Mutating a nanobody against a Sphingomonadales toxin

The target was a toxin from Sphingomonadales, or possibly one domain of it, with the sequence: MSGYELSPAAERDLEDIWDYTFETWSREQANSYIGDLIAMFGRIADSPLLGVDVSYLRDGYRKQRCGAHLIFYKIAATHVAIIRILHARRDVEAVL

The starting binder was a nanobody (VHH) of 120 residues: QVQLVETGGGLVQAGGSLRLSCAASGNGFIFYIFGWFRQAPGKQRELVAAITSTGGTDYADSVKGRFTISRDNTKGSVYLQMNSLKPEDTAVYYCAARRLSRLPTDFAYWGRGTQVTVSS

In silico complex, binder last:
């Protein structure tokens, strides 16, 4: 069984990304880009070791790039926990 | 929060077709996974079809090949095309939604339901 769950912070990150993309370009582009992120959550859930181990930042964390963003996640007993979705140019150590 | 309203139910002869619609209102349609459930009198409610925000679908074996779920992310609507209807398809059909952020078993938002009756 493959599955994932977003933390409350990751949920807000995703909504903020949709809002930004919508205001900057269009609803169609926002839906498409969010669709790419959601598809990546599924890929991570199917292959949890896909992302790079970043335990040096936070114990047990992994990261996977998708477009302009990095998806930070942990592997839980029965699912993948999506913790944050941060812009790739951001200082992630300060916001994790 | 999302509010769901089903339409399109009715009486139809066996072998016929019916199309159910579910209008979803509220913010964030793209962040929901939708399902159609049905409940016949005296029976437990069962999942008929589900559709993810990226268009992936899943169907109960009893309807596979006869029913098609779809969604229109621009209009904020979900549909169930029901072909080759049988009397055992008679039930109240419910549109349901869960946020993609939750595990698959957590459908939390439900419509009032629409009656589908298939006569022999």
């Amino acid at each position: 069984m493959s599955g994932y769950e977003l933390s409350p912070a990751a949920e807000r990150d995703l909504e903020d990304i949709w809002d930004y993309t919508f205001e900057t370009w269009s609803r169609e582009q926002a839906n498409s880009y969010i669709g790419d992120l959601i598809a990546m959550f599924g890929r991570i859930a199917d292959s949890p070791l896909l992302g790079v181990d970043v335990s040096y930042l936070r114990d047990g964390y992994r990261k996977q790039r998708c477009g302009a963003h990095l998806i930070f996640y942990k592997i839980a007993a029965t699912h993948v926990a999506i913790i944050r979705i941060l812009h790739a140019r951001r200082d992630v150590e300060a916001v994790l | 929060q999302v509010q769901l309203v089903e339409t399109g139910g009715g009486l139809v002869q066996a072998g016929g077709s019916l199309r159910l619609s579910c209008a979803a209102s509220g913010n964030g349609f793209i962040f929901y996974i939708f399902g159609w459930f049905r409940q016949a009198p005296g029976k437990q409610r069962e999942l008929v079809a589900a559709i993810t925000s990226t268009g992936g679908t899943d169907y109960a074996d009893s309807v596979k090949g006869r029913f098609t779920i779809s969604r229109d992310n621009t209009k904020g609507s979900v549909y169930l095309q029901m072909n080759s209807l049988k009397p055992e398809d008679t039930a109240v059909y419910y549109c349901a939604a869960r946020r993609l952020s939750r595990l698959p078993t957590d459908f939390a938002y439900w419509g009032r339901g629409t009656q589908v009756t298939v006569s022999s």

Residues are numbered sequentially along each chain, without an antibody numbering scheme. Every structure here was computed, and every statement about binding rests on a predicted score for the interface, with nothing measured.

The site comprised two helical stretches of the toxin and the strand near its N-terminus, with hydrophobic side chains lying beside acidic ones. In the starting model, the nanobody's CDR1 placed I30 against target I34, and F31 among target L14, E15, W18 and I34. T54 of CDR2 rested on target G35 and I38. In CDR3, R99 formed salt bridges with target E11 and E15, while L100 nestled against target Y4, L6, I38 and F41. Binder S101 made a main-chain hydrogen bond with target L6 and also hydrogen bonded to E11, and binder L103 lay against target E5 and H79. All mutations below were in the nanobody, each design being built on the running best and compared with it.

1. The first design combined S53F, S101N and R102F, and it scored far below the start. Binder S53 in CDR2 had only grazed target I38, and R102 in CDR3 had only grazed target Y4, whereas S101 had been hydrogen bonded to target L6 and E11. The variant could not be placed reliably on the toxin. Two new aromatic rings and a longer side chain at 101 may have crowded the interface, but their effects could not be separated.

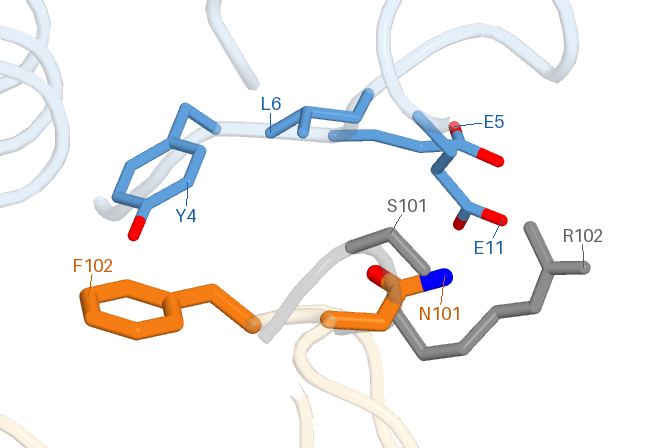
S101N and R102F are shown near target Y4, E5, L6 and E11, with old side chains in gray, new ones in orange and target residues in blue. In every panel, a dashed line is a polar contact in that particular model; the text counts only contacts that most of the models share.

2. With L103Y, the nanobody was expected to be a weaker binder. The CDR3 leucine had rested against target E5 and H79, and the tyrosine variant had no dependable binding position. A larger, more rigid side chain perhaps fitted poorly beside the target strand. The start remained the running best.

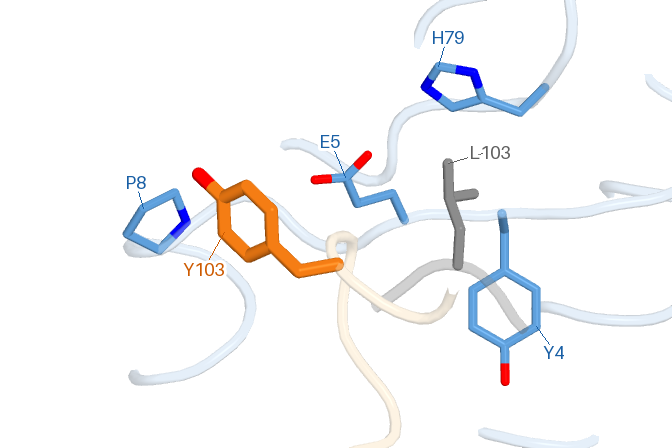
L103Y is shown with target Y4, E5, P8 and H79, the variant being laid onto the earlier design's pose.

3. I30V made the modelled interaction much weaker. The CDR1 isoleucine had leaned on target I34, and after the mutation the model no longer settled on a convincing complex. Valine keeps the branched, hydrophobic character and is just one carbon shorter, so I would infer that reach toward I34 mattered.

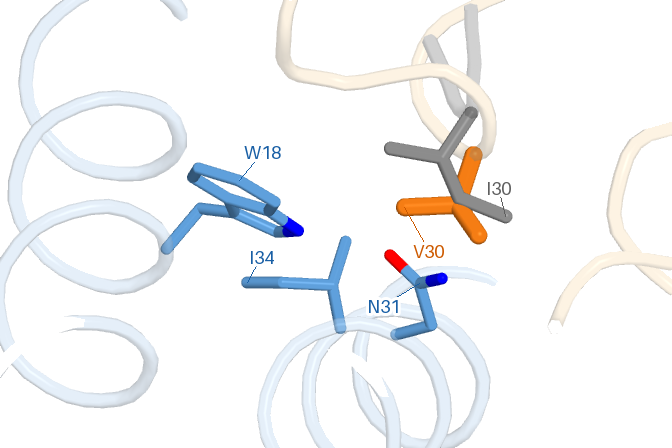
I30V is shown beside target W18, N31 and I34.

4. A design carrying I30N, F31R and R102K was far inferior by the score, and its placement was uncertain. The CDR1 mutations put a polar and a charged side chain where the binder had covered target L14, W18 and I34. Although target E15 offered arginine a possible partner, losing that hydrophobic cover was a plausible cost. The conservative R102K came in the same design and could not be judged apart.

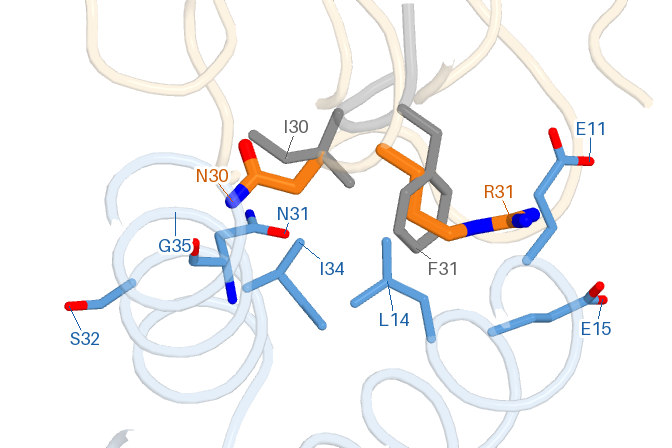
F31R and I30N are shown with target E11, L14, E15, N31, S32, I34 and G35.

5. On its own, R102I scored below the running best. The arginine had made only glancing contact with target Y4, yet the isoleucine variant gave no trustworthy pose. The contacts did not explain this, though removing a positive charge near an acidic surface might have contributed.

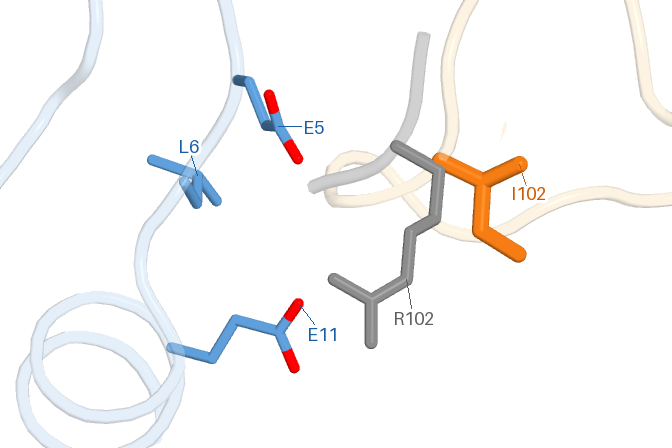
R102I is shown near target E5, L6 and E11.

6. The single mutation F31I was expected to give a much weaker binder. The phenylalanine had spanned target L14, E15, W18 and I34, and with isoleucine no reliable arrangement emerged. Hydrophobicity alone was apparently insufficient here. Isoleucine branches right beside the backbone, and that shape may have suited the space between the target helices poorly.

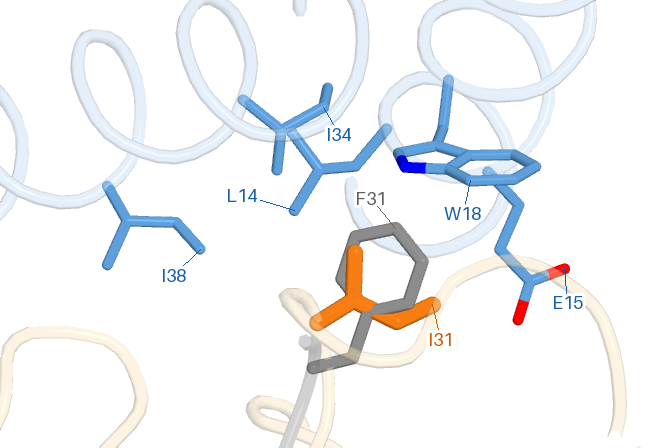
F31I is shown among target L14, E15, W18, I34 and I38.

7. L103K left the score about level. The leucine's contacts with target E5 and H79 disappeared, the lysine found no lasting partner despite the nearby glutamate, and the nanobody shifted on the toxin. The leucine therefore seemed replaceable, although the shift complicated the comparison. The start was retained.

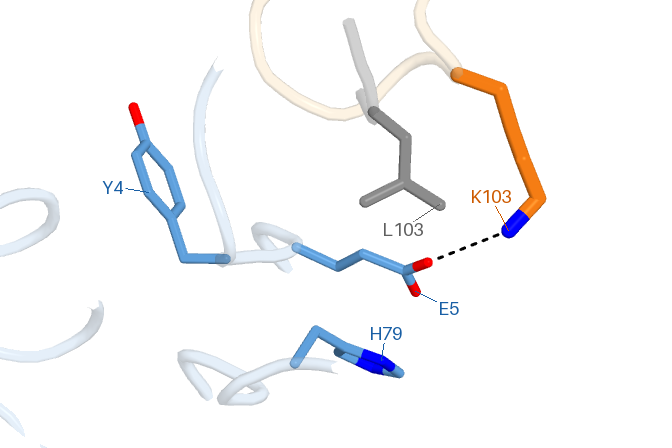
L103K is shown with target Y4, E5 and H79.

8. With G28Y, the modelled interaction got much stronger. The CDR1 glycine had made no persistent contact, whereas the tyrosine lay against target E15, W18 and D19 and hydrogen bonded to D19. Binder S53 also settled against target I38. Tyrosine probably suited this helix face because its ring could cover the tryptophan while its hydroxyl could engage an acid. This design became the running best.

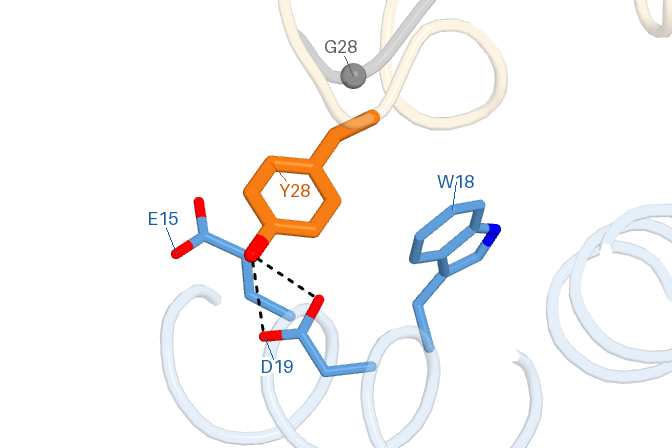
G28Y is shown against target E15, W18 and D19.

9. Together, Y28K, S53Y and S101D scored far below the running best, and the model gave no credible placement. The design gave up the ring that had met target E15, W18 and D19, and put a bulky one where binder S53 had met target I38. Binder S101 had by then been only brushing target Y4 and E5, but aspartate there brought negative charge toward an acidic region. Any of these could have hurt, and none was kept.

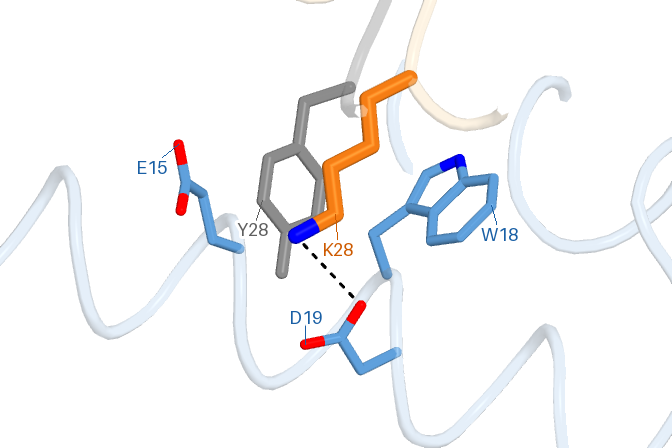
Y28K is shown beside target E15, W18 and D19.

10. The combination of T54L, L100I and P104G was superior by the score. In CDR2, the threonine had been touching target I38, and the leucine spread across G35, I38 and A39, where small target residues plausibly left room for it. In CDR3, I100 kept target I38 but gave up the leucine's contacts with Y4, L6 and F41. Neither proline nor glycine at 104 held a contact. Binder S101 regained its main-chain hydrogen bond with target L6, while S53 came away from I38. Broader hydrophobic cover or a relaxed CDR3 could have explained the gain, and all three mutations went into the running best together.

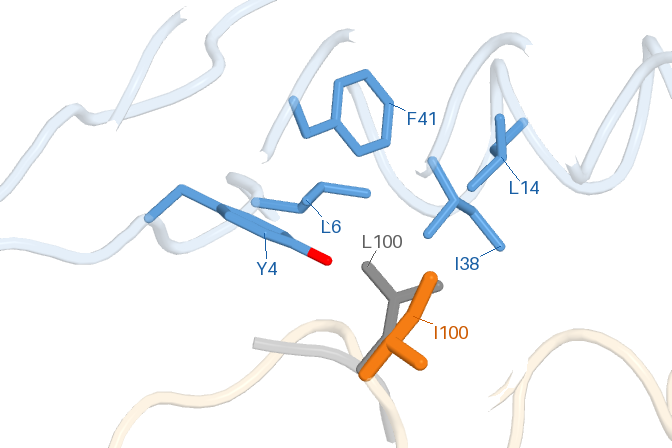
L100I is shown with target Y4, L6, L14, I38 and F41.

11. I30L made no appreciable difference to the modelled interaction. Leucine preserved the contact with target I34 and added target N31, and binder S53 returned to target I38. Set beside the valine result, this suggested that position 30 needed enough hydrophobic length but tolerated different branching. The running best kept isoleucine.

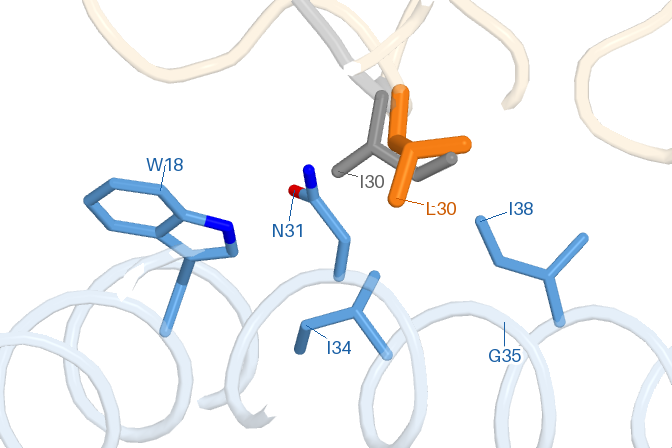
I30L is shown near target W18, N31, I34, G35 and I38.

12. N27R, F31L and I100P together were expected to make a weaker binder. At binder position 27, arginine kept the asparagine's contact with target W18, reached F22 and formed salt bridges with D19 and E23. However, binder L31 retained only target L14 from the phenylalanine's neighbours, and P100 lost target I38, merely skimming Y4 and E5. Proline may also have constrained CDR3 awkwardly. The new salt bridges were not enough to carry the combination, which was dropped.

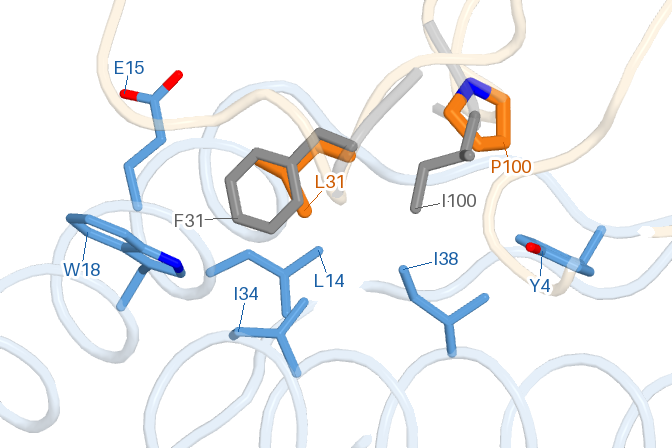
F31L and I100P are shown with target Y4, L14, E15, W18, I34 and I38.

13. Y28R was inferior by the score. Arginine still lay along target E15 and W18, and it replaced the tyrosine's hydrogen bond to D19 with a salt bridge. Because the partners stayed the same, I would attribute the difference tentatively to a flat, rigid ring fitting the helix better than a flexible, charged chain. Tyrosine stayed.

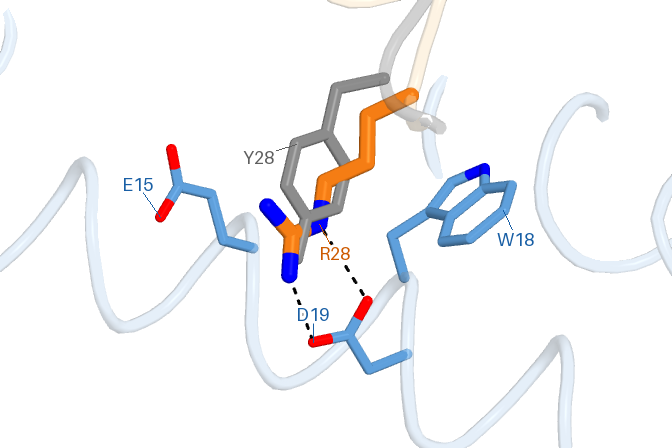
Y28R is shown against target E15, W18 and D19.

14. Pairing F31L with S101G scored above the running best. Binder L31 again touched only target L14, giving up E15, W18 and I34. G101 kept the main-chain hydrogen bond to target L6 but shed the serine's other contacts with L6 and E11. Binder I100 gained target L6, while R99 lost its salt bridge to E11 and L103 lost contact with Y4. These mostly subtractive changes did not readily explain the gain, though glycine may have let CDR3 sit more comfortably against the strand. Both mutations were carried forward. Since F31L had also appeared in design 12, its own contribution remained unclear.

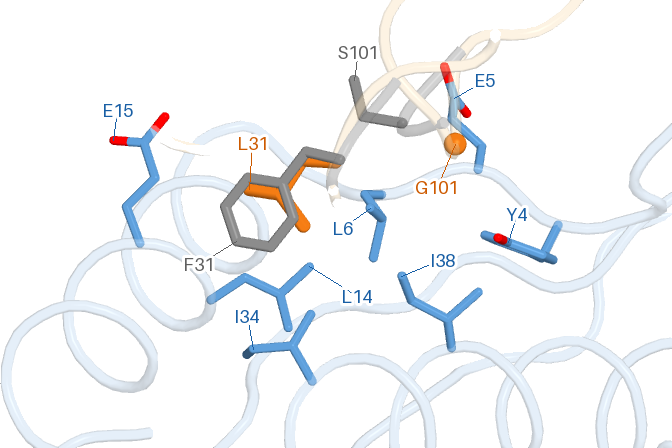
F31L and S101G are shown with target Y4, E5, L6, L14, E15, I34 and I38.

15. The modelled interaction became much weaker with I30V, S53R and G101Y. Binder Y101 retained the main-chain bond to target L6 and spread over Y4, L6, E11 and L14, and binder N27 picked up target W18. But V30 traded target I34 for N31, R53 only skirted target G35 and I38, and L54 lost its hold on G35, I38 and A39. Contact gained near the strand thus came with contact lost along the helix bearing I34. I30V had already been costly alone, so the tyrosine could not be singled out. The design was set aside.

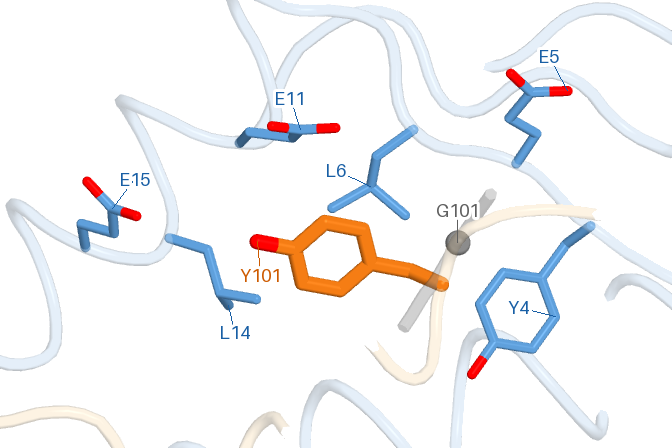
G101Y is shown among target Y4, E5, L6, E11, L14 and E15.

16. A design with G101V and L103T scored below the running best. Binder V101 kept the main-chain bond to target L6 and touched E11. T103 exchanged the leucine's contacts with target E5 and H79 for hydrogen bonds to the backbone of Y4. The salt bridge to target E11 passed from binder R102 to R99. The added hydrogen bonds may have come at the price of a less comfortable loop fit, and neither mutation was retained.

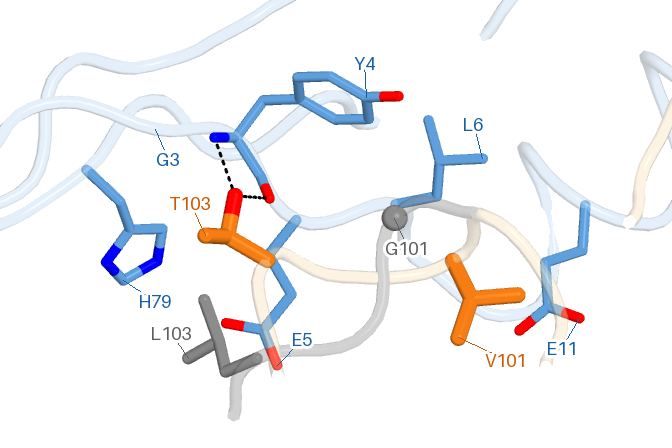
L103T and G101V are shown with target G3, Y4, E5, L6, E11 and H79.

17. With I30Q and G101R, the design was expected to be a far weaker binder. Binder Q30 met target N31 in place of I34. R101 preserved the main-chain bond to target L6 but formed no salt bridge, and binder L103 lost target H79. Losing hydrophobic contact at I34 and accommodating a long side chain beside the strand were both plausible causes, and the running best was unchanged.

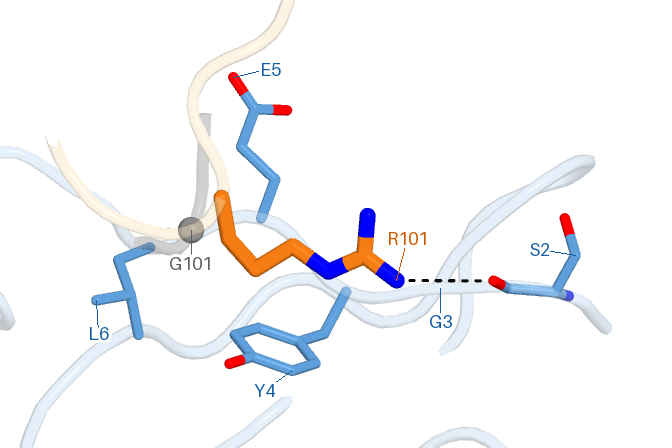
G101R is shown near target S2, G3, Y4, E5 and L6.

The best design overall was design 14, which carried G28Y, F31L, T54L, L100I, S101G and P104G. It scored far above the start, and its interface was predicted with confidence.

Its sequence was: QVQLVETGGGLVQAGGSLRLSCAASGNYFILYIFGWFRQAPGKQRELVAAITSLGGTDYADSVKGRFTISRDNTKGSVYLQMNSLKPEDTAVYYCAARRIGRLGTDFAYWGRGTQVTVSS

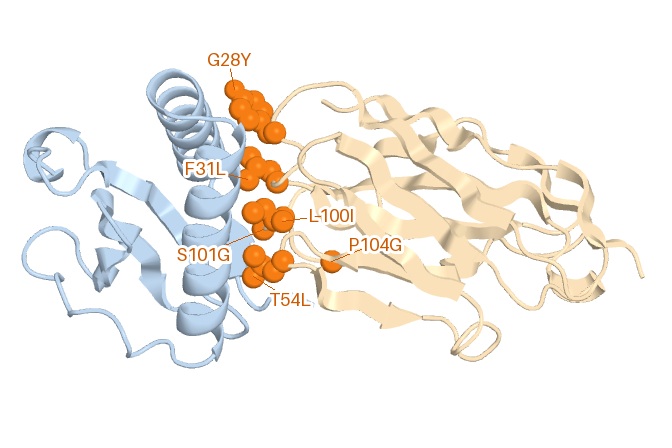
The whole final complex is shown with the target in pale blue, the binder in pale orange and the side chains that differ from the start as orange spheres.

For this toxin, the predictions favored hydrophobic cover of the helices with polar contacts alongside. The clearest preference was for tyrosine at binder position 28, lying over target E15 and W18 and hydrogen bonding to D19; arginine did less well there. Position 30 needed isoleucine or leucine to reach target I34. Position 31 accepted phenylalanine or, in combination with G101, leucine against target L14. The best design also placed L54 over target G35, I38 and A39 and I100 against L6 and I38, although those mutations were adopted only together with P104G.

Along CDR3, the predictions favored a small residue at 101, with its main chain bonded to target L6, and arginines at 99 and 102, which in the final model paired with target E15 and E11 respectively. Binder L103 against target E5 and H79 and T105 against M1 completed the interface. The single mutations to avoid were valine at 30, isoleucine at 31 or 102, and tyrosine at 103. Polar residues at 30, bulky ones at 53, proline at 100 and anything larger than serine at 101 appeared only in lower-scoring combinations, so the case against each was less direct. Extra salt bridges or hydrogen bonds were no guarantee of stronger predicted binding, particularly when hydrophobic contact was lost along with them.